The starting design is an antibody Fv that sits against the helices and an adjoining loop of the FZ domain of human Frizzled-5, a Wnt receptor.

Target: SKAPVCQEITVPMCRGIGYNLTHMPNQFNHDTQDEAGLEVHQFWPLVEIQCSPDLRFFLCSMYTPICLPDYHKPLPPCRSVCERAKAGCSPLMRQYGFAWPERMSCDRLPVLGRDAEVLCMDY

Starting design: VH: QVQLVQSGAEVKKPGASVKVSCKAFGYISNYYAMHWVRQAPGQGLEWVGWIFPEDGETNYAQKFQGRVTMTRDTSISTAYMELSRLRSDDTAVYYCARYDGISFGLAIWGQGTMVTVSS VL: DIQMTQSPSSVSASVGDRVTIACRASESVHLFLNWYQQRPGKAPQLLIYAADDLESGVPSRFSGSGSGTDFTLTINSLQPEDFATYYCQQLFSRYPTFGGGTKLEIK

Every structure and binding effect here is computed, and only experiments could confirm them. Binder residues carry H: for the heavy chain or L: for the light, numbered sequentially along each chain; target residues have no prefix.

The heavy chain follows the target loop, where H:Y31 and H:A33 make backbone-to-backbone hydrogen bonds with A99 and G97. Nearby, H:E54, H:D55 and H:E57 form salt bridges with R94, and aromatic side chains gather around Y96 and F98. The light chain covers the helical stretch from H41 to I49. Each candidate is made from, and compared with, the best design so far, which we call the parent.

We begin with H:Y31N in CDR-H1, where the tyrosine rests against A99 and E102. I'd call this swap neutral for predicted binding. Asparagine keeps the backbone bond to A99 but gives up the packing, and the bond from H:G101 to Q42 also disappears. The backbone probably matters more here than the ring. The parent stays.

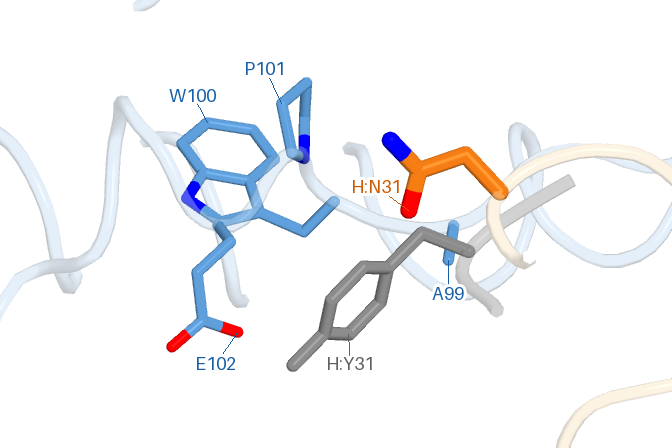
H:Y31N beside A99, W100, P101 and E102, with the old side chain gray, the new one orange and target residues blue. Here and below, any dashes link polar atoms that lie close in one sampled model; the description keeps to bonds found in a majority of the models.

H:F52Q replaces a CDR-H2 phenylalanine that lies across R94, G97, F98 and A99. It seems from the prediction that this variant binds less strongly than the parent, so phenylalanine stays. No reliable pose emerges, but a flexible, polar glutamine is plausibly a poor substitute for a flat ring against this loop.

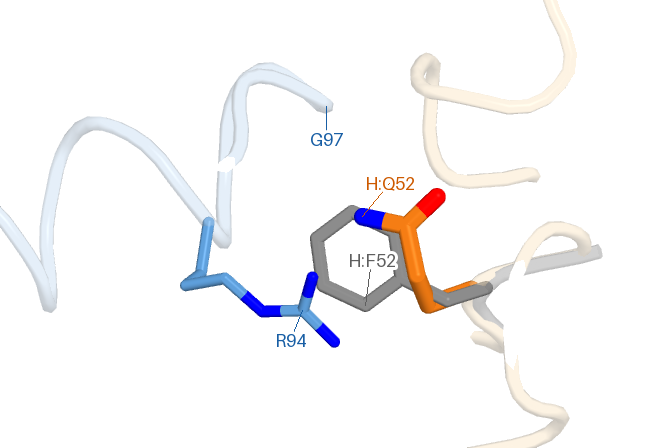
H:F52Q near R94 and G97, with the old binder laid onto the new pose.

In CDR-L2, L:D53N removes the charge from an aspartate that touches and hydrogen-bonds to the target histidine H41. Our model suggests that the swap hinders recognition of the target, and it is dropped. The new pose is too uncertain to read. Since the two side chains are nearly the same size, a reasonable inference is that the histidine prefers a carboxylate partner.

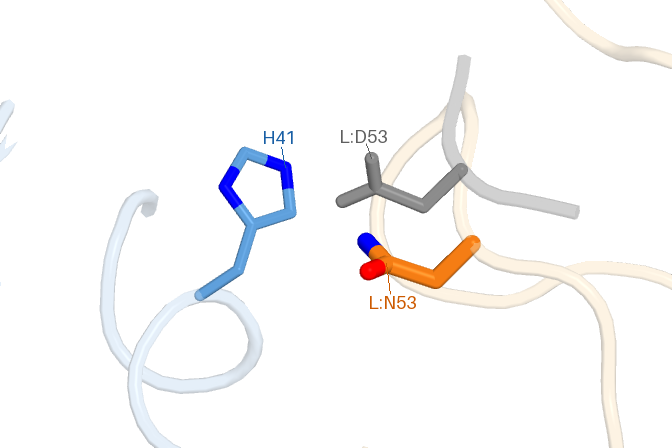
L:D53N next to the target's H41.

H:S103L puts leucine in CDR-H3, in place of a serine that only grazes Q42. This one is flagged as probably tighter than the parent in the model. Leucine packs against Q42 and its backbone hydrogen-bonds to it, replacing the bond from H:G101. H:I102 gains contact with E39 and Q42, and H:Y99 with Y96, so the larger side chain may help seat the whole loop. This candidate becomes the parent.

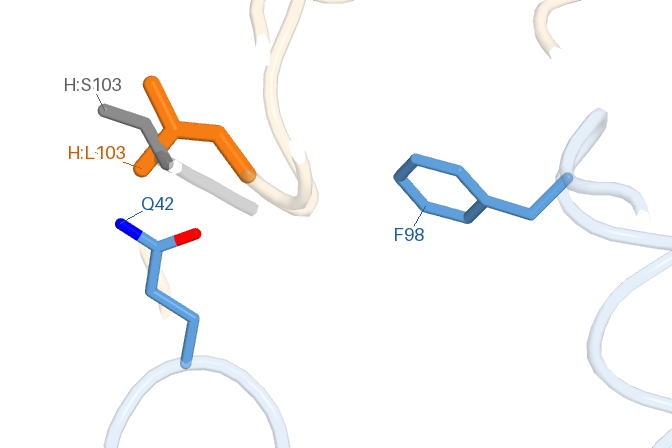
H:S103L with Q42 and F98.

Next door, H:I102L moves the branch point of an isoleucine that touches E39, Q42 and F43. I'd call it neutral for computed binding. Leucine keeps those partners and reaches F98 and P101, but H:L103 loses its bond to Q42, L:Y49 leaves Q42, and L:F92 leaves I49. The gains and losses may cancel, and we keep isoleucine.

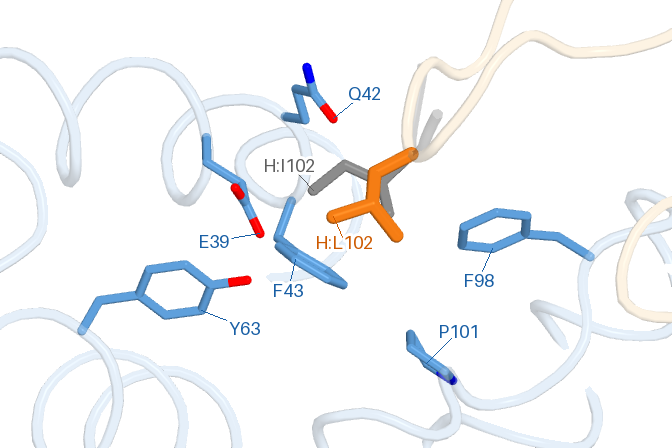
H:I102L among E39, Q42, F43, Y63, F98 and P101.

The next candidate combines H:Y32S in CDR-H1 with H:F104W in CDR-H3. The tyrosine leans on F98, while the phenylalanine contacts Q42, P45, L46, Y96 and F98. It seems that the double variant binds more strongly than the parent, as modelled. Serine still touches F98. Tryptophan keeps L46, Y96 and F98 and hydrogen-bonds to the backbone of Q42, although some packing is lost elsewhere, including H:I102 against E39. This comparison alone cannot divide the credit, and both swaps go forward.

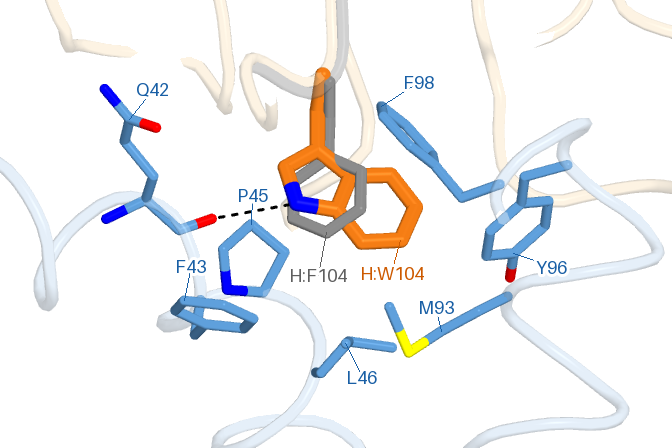
H:F104W surrounded by Q42, F43, P45, L46, M93, Y96 and F98.

Now take H:A33N together with L:F32Y. The CDR-H1 alanine sits against G97, bonded backbone to backbone, and the CDR-L1 phenylalanine covers P45, L46, I49 and Y96. Our model suggests that the pair severely hinders recognition, and neither swap is kept. There is no trustworthy pose to inspect. Asparagine might crowd the close approach to G97, or the added hydroxyl might be buried in a greasy patch; either or both could be responsible.

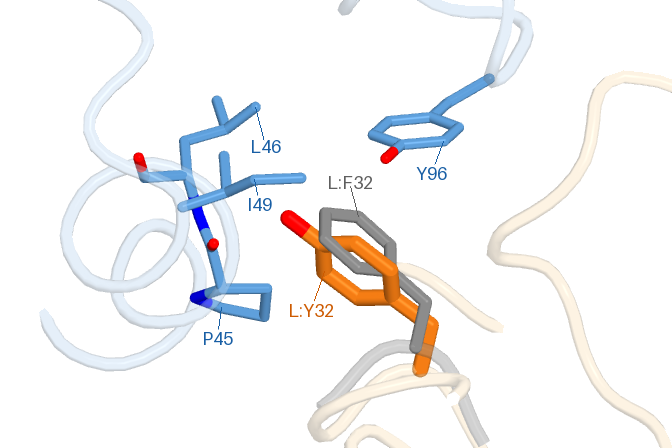
L:F32Y with P45, L46, I49 and Y96.

H:I102Y introduces an aromatic ring where the parent's isoleucine now touches Q42 and F43. We can flag its predicted binding as probably indistinguishable from the parent's. Tyrosine adds E39, P101 and a backbone bond to Q42. Meanwhile H:W104 loses its bond to Q42, and CDR-L1 loses packing on W44 and E48. There appears to be room for a larger residue but no net benefit, so isoleucine remains.

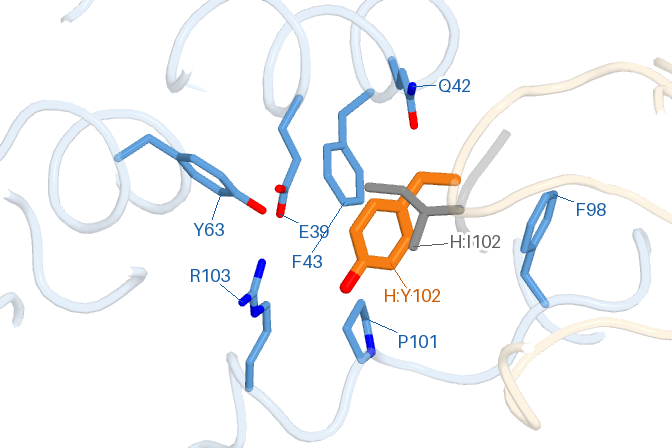
H:I102Y among E39, Q42, F43, Y63, F98, P101 and R103.

In CDR-L3, L:S93V changes a serine at the very edge of contact with Q95 and Y96. I'd call it a loser for predicted binding, and serine stays. Valine merely brushes Q95. Although H:Y31 and H:F52 gain contacts, L:H30 loses its hydrogen bond and packing with E48, and L:L31 leaves W44. The branched side chain may disturb the way the light-chain loops meet the helix.

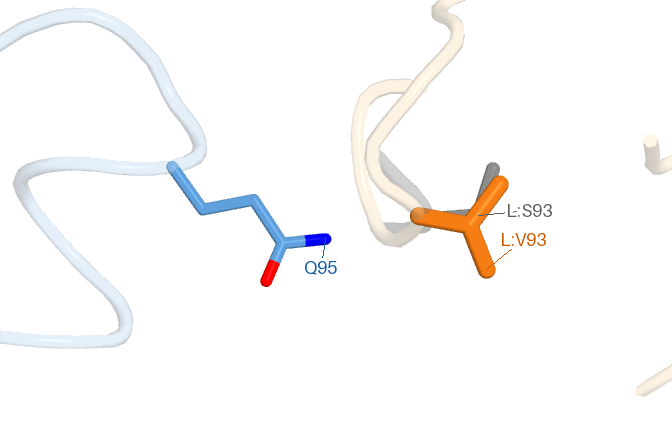
L:S93V beside Q95.

H:W50L and H:E54W come together in CDR-H2. In the parent, the tryptophan lies against Q95 and G97, while the glutamate now hardly reaches R94. It seems from the calculation that this variant binds far less strongly, and the parent stands. With no dependable pose, we can only suggest that losing the broad ring at H:50, adding bulk in place of an acid near R94, or both, spoils the fit.

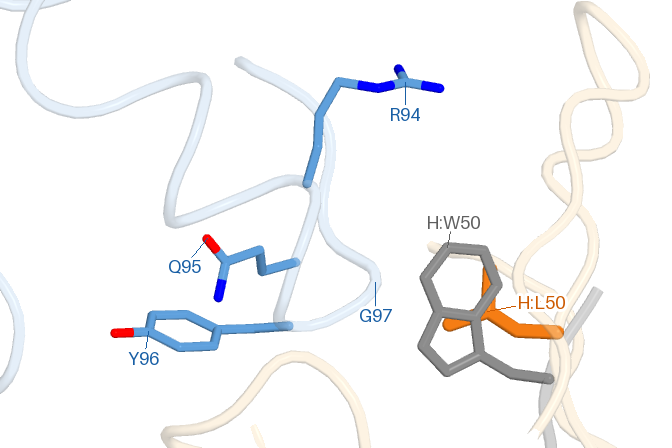
H:W50L with R94, Q95, Y96 and G97.

H:Y99H shrinks a CDR-H3 tyrosine that rests on F98 and hydrogen-bonds to the backbone of Y96. Our model suggests that recognition is essentially unaffected. Histidine loses the bond but holds on to F98, which H:I102 now also touches. The hydrogen bond thus looks dispensable, or at least easily compensated. We continue with tyrosine.

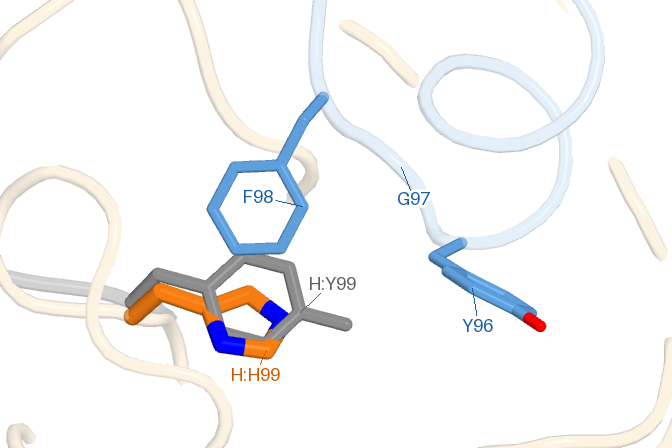
H:Y99H next to Y96, G97 and F98.

L:F92M exchanges a ring for a flexible chain at a CDR-L3 position whose backbone bonds to Y96. The prediction flags it as probably looser than the parent, so it is set aside. The backbone bond survives, and H:Y31 and H:F52 even gain contacts, so the contacts do not explain this result. Perhaps the ring helps hold the loop in shape.

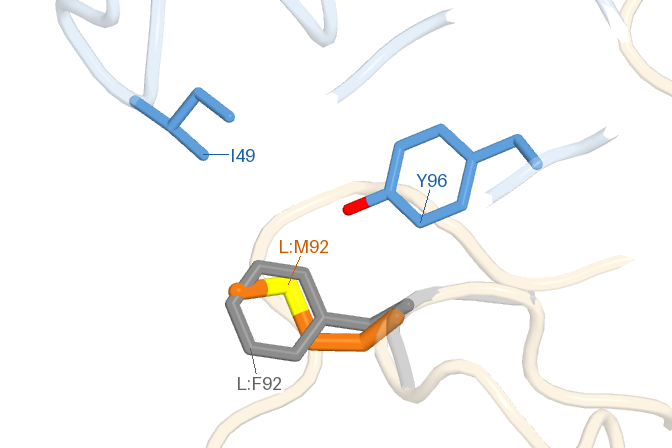
L:F92M near I49 and Y96.

H:W104F restores the original phenylalanine, removing a tryptophan that touches L46, Y96 and F98 and bonds to the backbone of Q42. I'd call it a narrow winner for modelled binding, and it becomes the parent. Phenylalanine keeps L46 and F98, while H:I102 gains E39 and F98 and H:Y31 gains P101. The smaller ring may let its neighbors settle closer. This reversal also separates the earlier pair: since the predicted gain survives without tryptophan, the credit appears to belong to H:Y32S, though its contact with F98 does not reveal why.

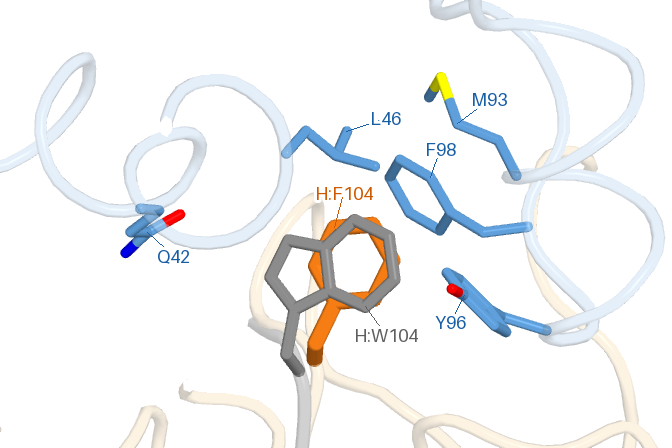
H:W104F with Q42, L46, M93, Y96 and F98.

L:L91T places a smaller, polar residue in CDR-L3, where leucine makes only glancing contact with Y96. It seems that this variant binds about as strongly as the parent in the model. Threonine is just as peripheral. Elsewhere, H:W50 and L:F92 gain hydrogen bonds with Q95 while H:Y31 and H:I102 lose some packing, which may be an even trade. Leucine stays.

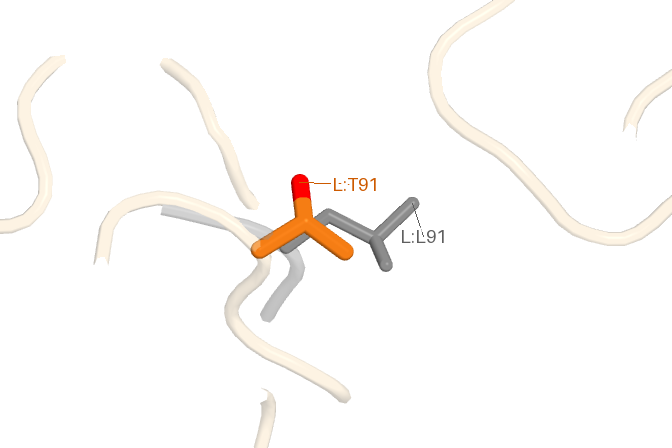
L:L91T, with no target residue close enough to be drawn.

L:L91W puts a much larger side chain in place of the same leucine on the fringe of Y96. Our model suggests that it makes no real difference to recognition, and the parent is retained. Even tryptophan scarcely reaches Y96. H:E57 gains packing on R94 and H:F104 on P45, while H:I102 loses E39 and F98. This position probably lies too far from the target for size to count for much.

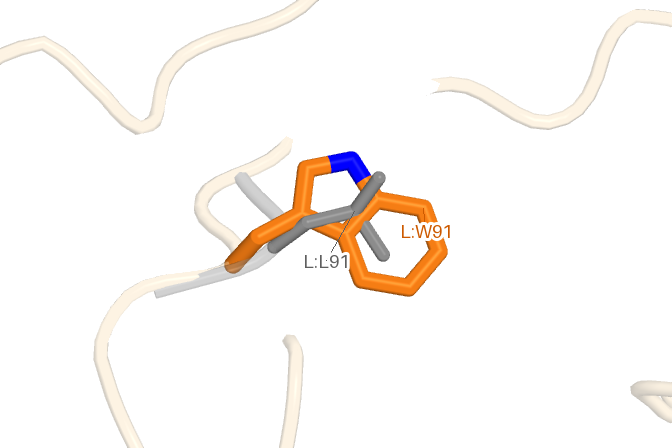
L:L91W, with no target residue within drawing range.

The best design overall carries H:Y32S and H:S103L. It is predicted to bind far better than the starting design, with moderate confidence in the modelled interface.

Final design: VH: QVQLVQSGAEVKKPGASVKVSCKAFGYISNYSAMHWVRQAPGQGLEWVGWIFPEDGETNYAQKFQGRVTMTRDTSISTAYMELSRLRSDDTAVYYCARYDGILFGLAIWGQGTMVTVSS VL: DIQMTQSPSSVSASVGDRVTIACRASESVHLFLNWYQQRPGKAPQLLIYAADDLESGVPSRFSGSGSGTDFTLTINSLQPEDFATYYCQQLFSRYPTFGGGTKLEIK

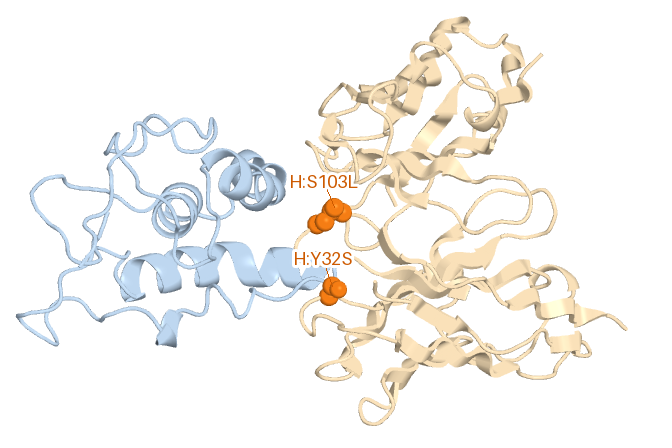
The whole final complex, with the target pale blue, the binder pale orange and the side chains from H:Y32S and H:S103L as orange spheres.

What, then, does this target want? Along R94 to A99, the predictions favor backbone pairing from H:31 and H:33, a small serine at H:32, an aromatic ring at H:52, and acids at H:55 and H:57 facing R94. In CDR-H3 they favor leucine over serine at H:103, a hydrophobic side chain at H:102 against Q42 and F43, and, slightly, phenylalanine over tryptophan at H:104 against L46 and F98. In the light chain, where CDR-L1 covers the helix around P45, they favor aspartate at L:53 for the target's H41, phenylalanine at L:92 and serine at L:93.

The side chains at H:31, H:99, H:102 and L:91 tolerate the alternatives tried, without predicted gain. The swaps to avoid are H:F52Q, L:D53N, L:F92M and L:S93V, and above all the pairs H:A33N with L:F32Y and H:W50L with H:E54W, whose members remain untested alone. Because new contacts at one position often come with losses at another, judge each swap by how the whole interface settles.